Engineer: The target is a peptidyl-prolyl cis-trans isomerase from Pentapetalae: MASSASGTQVRASHILIKHEGSRRKASWKDPEGRVIKNTTRDSAISELKAIREDIVSGKAKFEDVASRISDCSSAKRGGDLGPFGRGQMQKPFEETTFSLKVGEISDIVDTDSGVHIILRTG

The starting design is an 89-residue minibinder: QSLLDMLKNAKTDEDQEAFLREARRRGYPVTMLNSEIALKRIADEMGVDSSNYKNLSELAKDKGIESNEMSDGILVLLKDGTVYWVPDV

Predicted structure:
Amino acid sequence: MASSASGTQVRASHILIKHEGSRRKASWKDPEGRVIKNTTRDSAISELKAIREDIVSGKAKFEDVASRISDCSSAKRGGDLGPFGRGQMQKPFEETTFSLKVGEISDIVDTDSGVHIILRTG
Amino acid sequence: QSLLDMLKNAKTDEDQEAFLREARRRGYPVTMLNSEIALKRIADEMGVDSSNYKNLSELAKDKGIESNEMSDGILVLLKDGTVYWVPDV
């Protein structure tokens, strides 16, 4: 049997907002989770929708907001997760990213870590 | 320093990167897998039915699998040196 590591890869950045339902209720900007533990899923979604509108309208840059707001460590890279293929990220994140055009920003995506918006960059 | 010690002591993203880099340097397999694939693969290695577990963390606790729940995912170290990075995204 031959196994191939080849496959289509995409590249994406994201902004993650953690909330009280997140698998791990801590992040680089909230190490004890004080804010995260007091953030509902619905309020995280509302905040992220407002952020998405600001970015899509040109009022803010995705990477600038990611660096300041995102609960993911990729914030230090403007939200960049680098390239990935299928089978590596959780299904909702993977399926959404592969469906985006390069330069497109997703609607809200929900995973075990919290809620995201995703910018496909490659 | 042993990979197990590095795994247990990892707290920051920098610690995680150092652990993964060192595992690769020592020649151990290091694989990024989504949680469903990782759960099934590890359950198969342990000879248990993955449907008995809600997630990888539950399996790891039940079977004493060395793991560390990082901010953005789970690091897993198997006895044969195999390493999985299981991102939350």

How does it sit?

Analyst: All structures and binding effects here are computed predictions, with no experimental measurement behind them. Binder N34 pairs backbones with target G87 and Q88, while binder V89 does so with target Q90 and rests against M89, F93 and H116. Binder D72 hydrogen-bonds to target S73, and binder E69 and D88 form salt bridges with target R23.

Engineer: How does D13N+D72N+D88Q affect the thermodynamic favourability of binding?

Analyst: It is predicted to drop sharply, leaving no reliable pose. Binder D13 and D72 originally meet target S73, and binder D88 pairs with target R23. Removing three negative charges may suit this basic surface poorly.

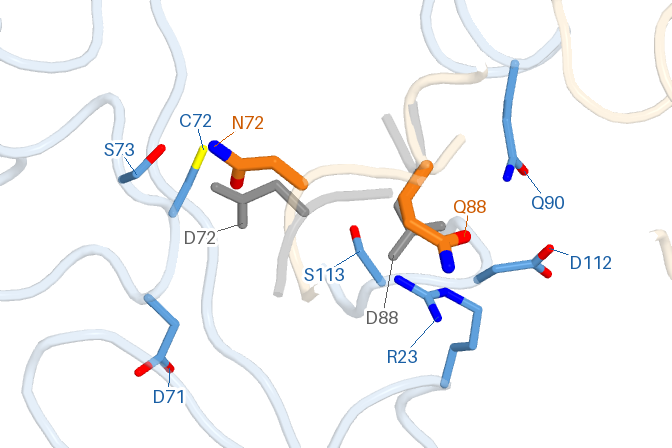
D88Q and D72N overlaid on the parent pose near target R23, C72 and S73, with old side chains gray, new ones orange and target residues blue. Only one of the repeated predictions is pictured each time, with dashes for its possible hydrogen bonds; a bond that most other predictions lack is treated as absent in the text.

Engineer: Does M32G+L33P+E69S impair binding?

Analyst: Yes, predicted binding is severely impaired, and the binder's placement becomes uncertain. Glycine removes the side chain lying against target Q88, proline may distort that binder strand, and serine cannot form a salt bridge with target R23.

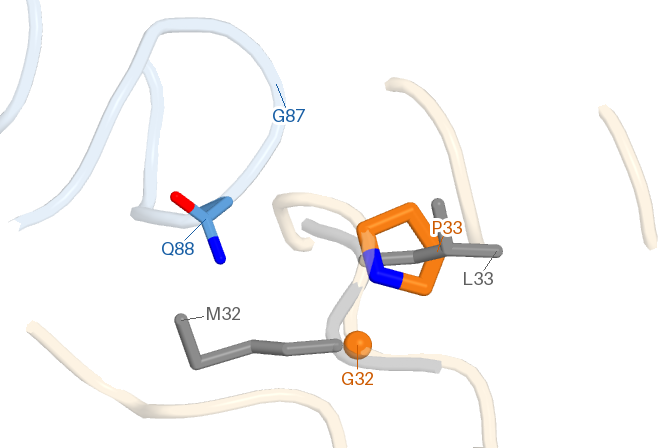
M32G and L33P beside target G87 and Q88.

Engineer: What's the likely effect of N34S+D72E+I74P?

Analyst: Likely a large loss, with no dependable complex predicted. The mutations shorten the residue beside target G87, lengthen the acid bonded to target S73 and put proline in a strand. Their effects cannot be separated.

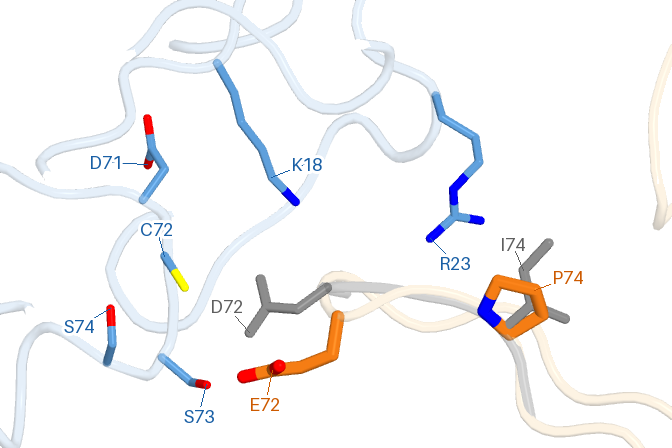
D72E and I74P overlaid on the parent pose near target R23, C72 and S73.

Engineer: Up, down or flat for N34K+D72N+D88A?

Analyst: Far down in the prediction, without a settled pose. Lysine crowding target G87, or the missing acids beside target S73 and R23, could be responsible.

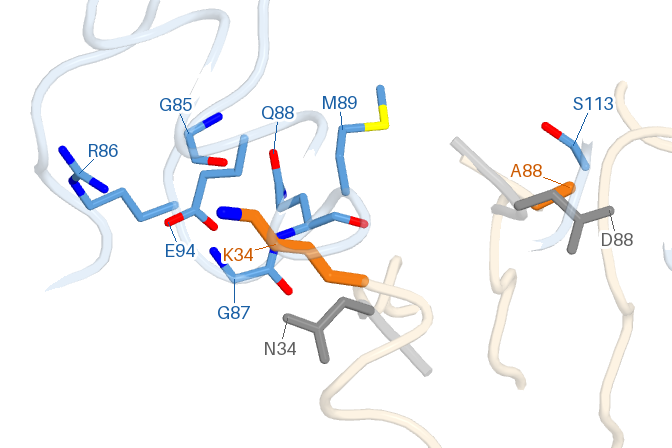
D88A and N34K overlaid on the parent pose near target G87, M89 and S113.

Engineer: How does L33Y+V89S affect the favourability of binding?

Analyst: It is predicted to go up, and this candidate becomes the parent sequence. Binder Y33 only grazes target G87 and Q88, as leucine does. Binder S89 keeps the backbone bond to target Q90 and contact with F93, but gives up M89 and H116. The contacts don't explain the gain.

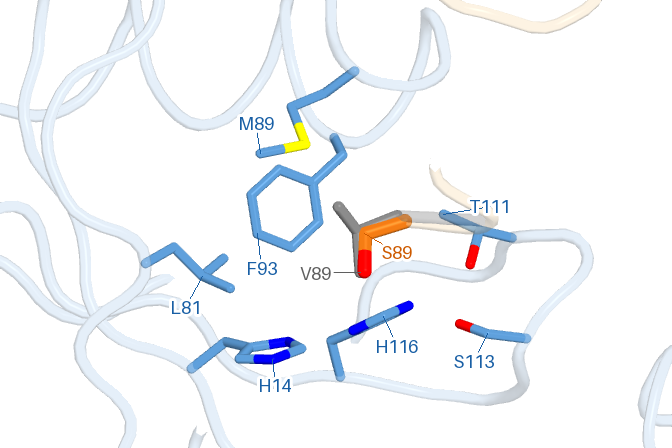
V89S among target M89, F93 and H116.

Engineer: Does the binder's R24K+S71K+D88A impair binding?

Analyst: Yes, heavily in the model, and no trustworthy pose emerges. In the parent sequence, these positions bond to target M1, K18 and R23, respectively. An added lysine and a lost acid probably disfavour this positive patch.

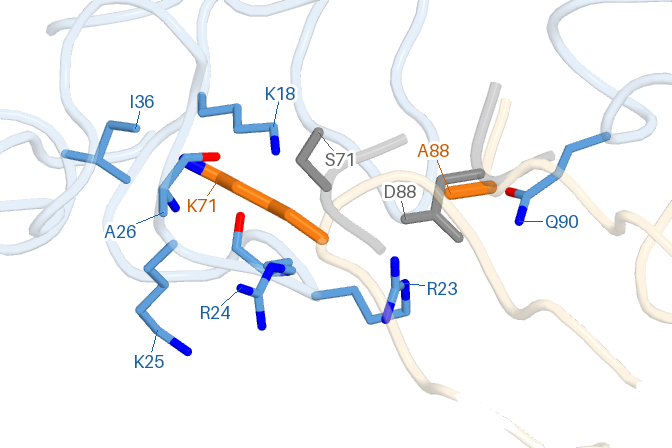
D88A and S71K overlaid on the parent pose near target K18, R23 and R24.

Engineer: What's the likely effect of D13N+T31Q+D88P?

Analyst: A large predicted loss, with the placement unresolved. Binder D13 normally touches target S73, and binder T31 skims target S3. Proline removes the acid facing target R23 and may disturb backbone bonds to target Q90 and T111, though its share is unknown.

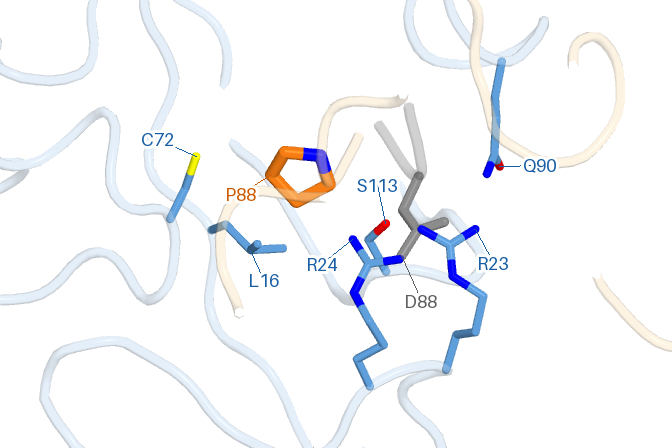
D88P near target R23, Q90 and S113.

Engineer: Up, down or flat for I74L?

Analyst: Up, by prediction, so L74 joins the parent sequence. Its light contact shifts from target R23 to R24. Binder E69's salt bridge and M70's backbone bond make the same switch, and binder G73 gains a backbone bond to target R24. The benefit seems indirect, perhaps because leucine's different branching repositions its neighbours.

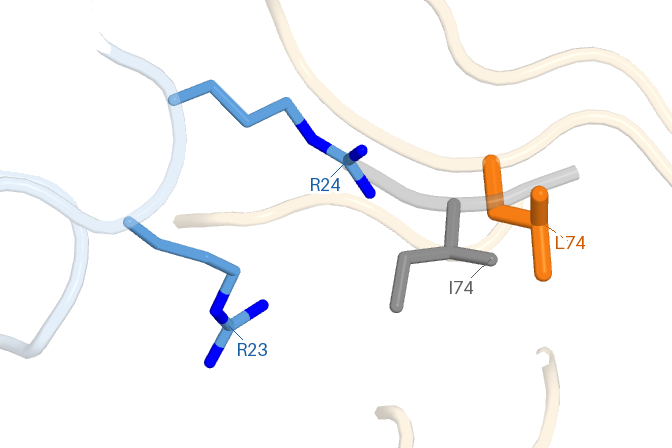
I74L beside target R23 and R24.

Engineer: How does S89V affect the favourability of binding?

Analyst: The computed favourability falls steeply. Valine keeps serine's contacts and adds target L81 and M89. Elsewhere, despite some new contacts, binder N34 stops packing against target G87, binder D72 leaves target C72, and binder G73 loses its bond to target R24. Accommodating valine may pull the wider interface out of position.

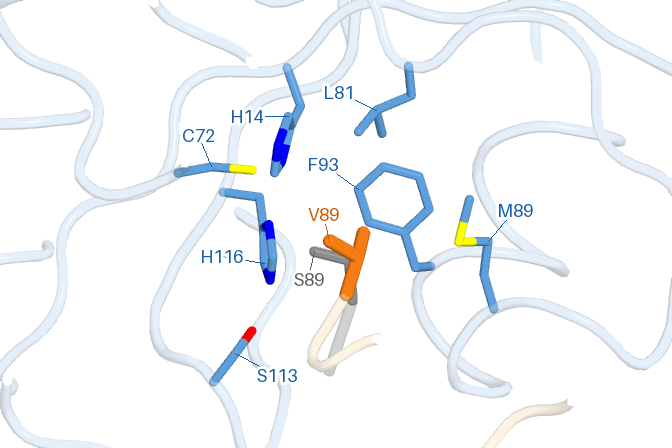
S89V among target L81, M89 and F93.

Engineer: Does T31E+Y33L+S57E impair binding?

Analyst: No, it improves predicted binding, and all three mutations enter the parent sequence. Position 31 still lacks a stable contact, and 33 still brushes target G87 and Q88. Position 57 goes from no lasting contact to salt bridges with target R23 and R24, while binder D88 loses its bridge to R23. The new charge pairing plausibly helps, but this candidate doesn't isolate it.

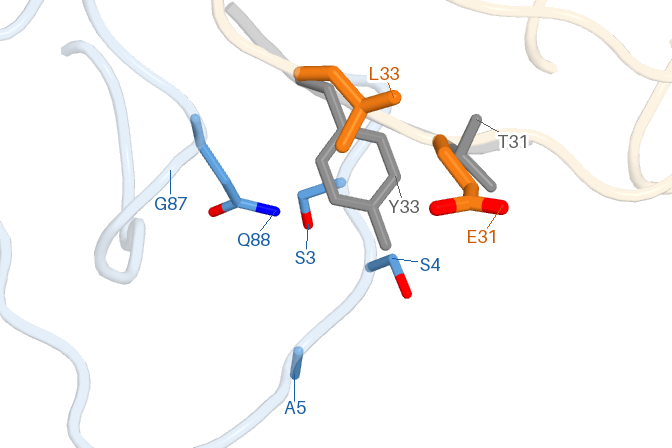
Y33L and T31E near target S3, G87 and Q88.

Engineer: What's the likely effect of L33G+N34S?

Analyst: A large loss is expected. Binder S34 keeps the backbone bond to target G87 but loses asparagine's bonds to target Q88 and M89, along with its packing. Glycine makes the same faint contacts as leucine, yet may loosen the strand leading into that loop.

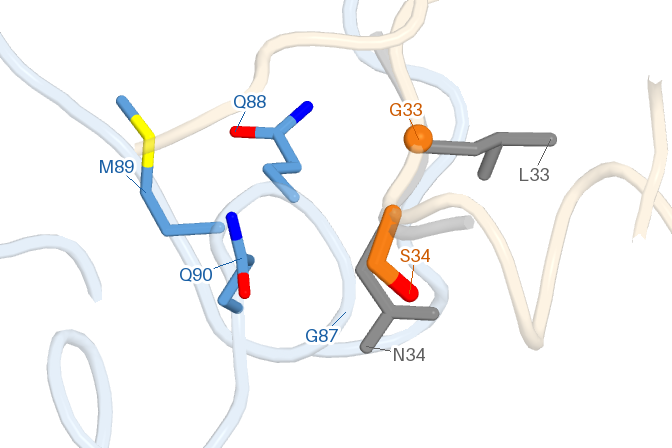
N34S and L33G beside target G87, Q88, M89 and Q90.

Engineer: Up, down or flat for L33P+N34D+L78S?

Analyst: Far down, with no credible pose predicted. Proline and a new charge may disrupt the pairing with target G87 and Q88. Binder L78 has no persistent target contact, so serine there might instead weaken the fold.

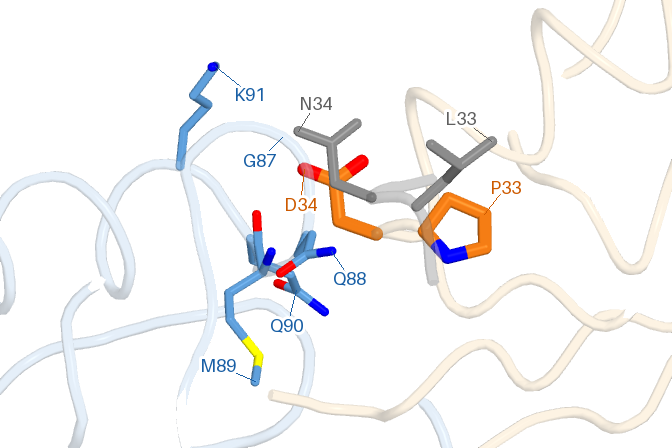
N34D and L33P beside target G87, Q88 and M89.

Engineer: How does D13E+L33A+N34S affect the favourability of binding?

Analyst: It is essentially unaffected in the prediction, and the parent sequence stays. Binder E13 still touches target S73 and adds salt bridges to K76 and R77. Here binder S34 holds both backbone bonds to target G87 and Q88, so serine can be tolerated. Alanine may support the strand better than glycine, or the new bridges may offset a cost.

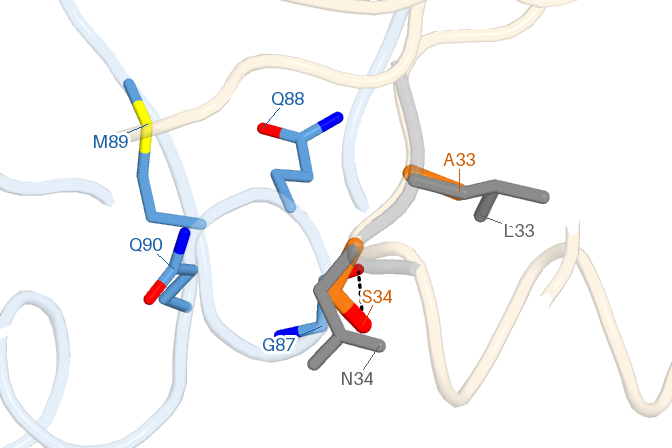
N34S and L33A beside target G87, Q88 and M89.

Engineer: Does L20E+E69R+L74Y impair binding?

Analyst: Yes, modelled binding suffers greatly, and the pose is undetermined. Binder E69 pairs with target R24, which arginine would probably repel. The two leucines only skim target A2 and R24, but replacing them could upset the binder's own packing.

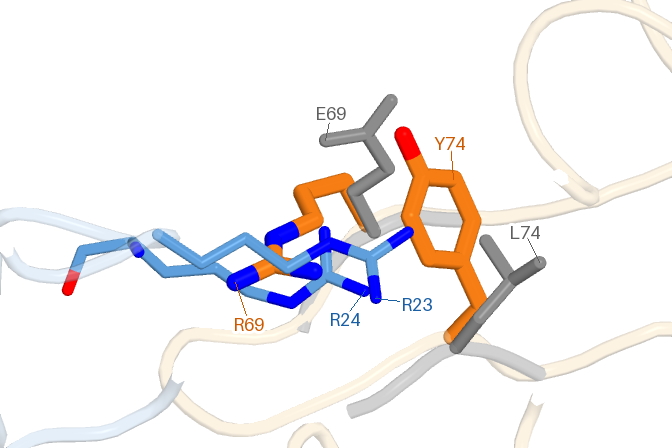
E69R and L74Y overlaid on the parent pose near target R23 and R24.

Engineer: What's the likely effect of V30T+N34H+D72R?

Analyst: Likely a major loss, with no convincing complex predicted. Threonine adds polarity against target A2, histidine puts a ring beside target G87, and arginine replaces the short acid bonded to target S73. Any could contribute.

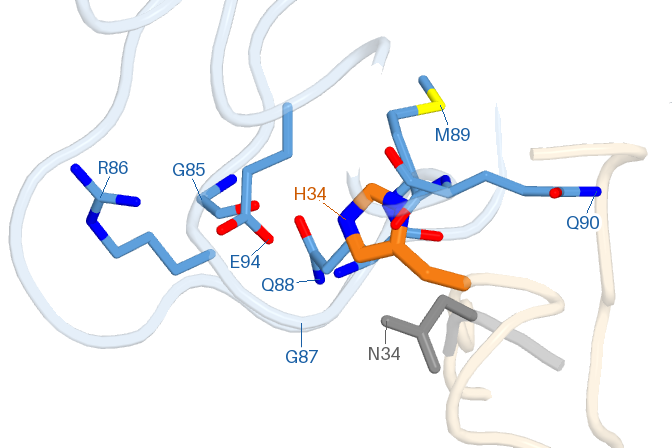
N34H overlaid on the parent pose near target G87, Q88 and M89.

Engineer: Up, down or flat for E57Q?

Analyst: Down, in the prediction. Salt bridges to target R23 and R24 give way to a hydrogen bond with R23, although binder D88 regains its bridge to that arginine. Glutamine is nearly glutamate's size, which suggests that the charge itself matters.

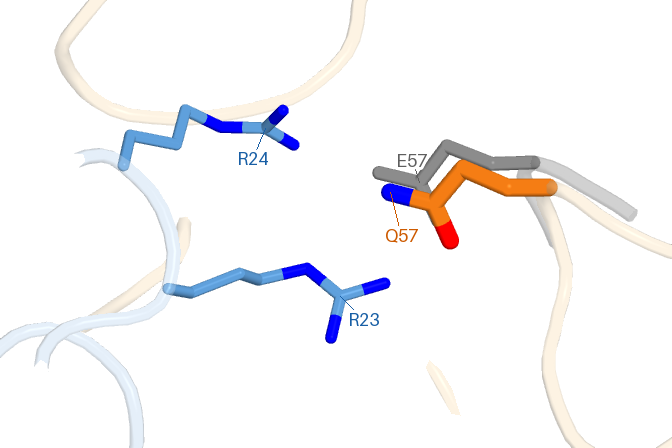
E57Q beside target R23 and R24.

Engineer: How does L74M affect the favourability of binding?

Analyst: It is predicted to stay about the same, so the parent sequence keeps leucine. Both side chains only graze target R24, and methionine may fill the same space comparably.

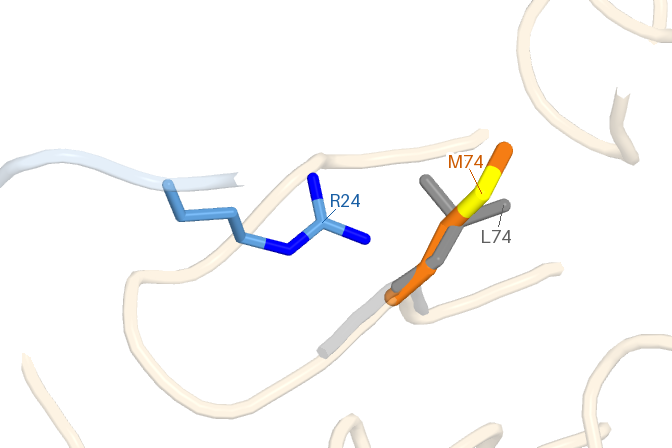
L74M beside target R24.

Engineer: Which candidate ranks highest overall?

Analyst: The one carrying T31E+S57E+I74L+V89S, with position 33 back at leucine. Its predicted binding is far better than the starting design's, and its interface is modelled with confidence.

Its sequence is: QSLLDMLKNAKTDEDQEAFLREARRRGYPVEMLNSEIALKRIADEMGVDSSNYKNLEELAKDKGIESNEMSDGLLVLLKDGTVYWVPDS

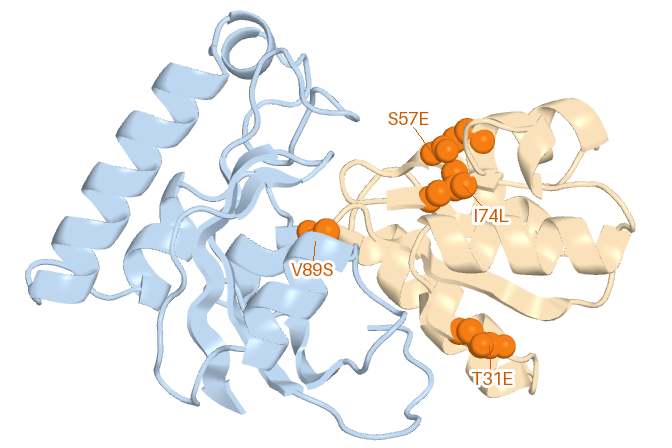
The whole final complex, with the target pale blue, the binder pale orange and side chains that differ from the start as orange spheres.

Engineer: What does this target want from a binder?

Analyst: The predictions favour acids facing its basic residues. Binder E57 pairs with target R23 and R24, binder E69 and D88 with target R24, and binder E14 and E17 with target K76 and R77, respectively. Binder D72 hydrogen-bonds to target S73. Of these acids, only E57 is tested alone.

They also favour backbone pairing, with binder N34 against target G87 and Q88, and binder position 89 against target Q90, where small, polar serine outranks valine. At binder position 74, leucine or methionine suits better than isoleucine, despite little direct contact.

They disfavour combinations that remove the acids at binder positions 69, 72 or 88, put glycine or proline into the strands at the interface, or place bulky or charged residues at 34, although those warnings all rest on mutations made together.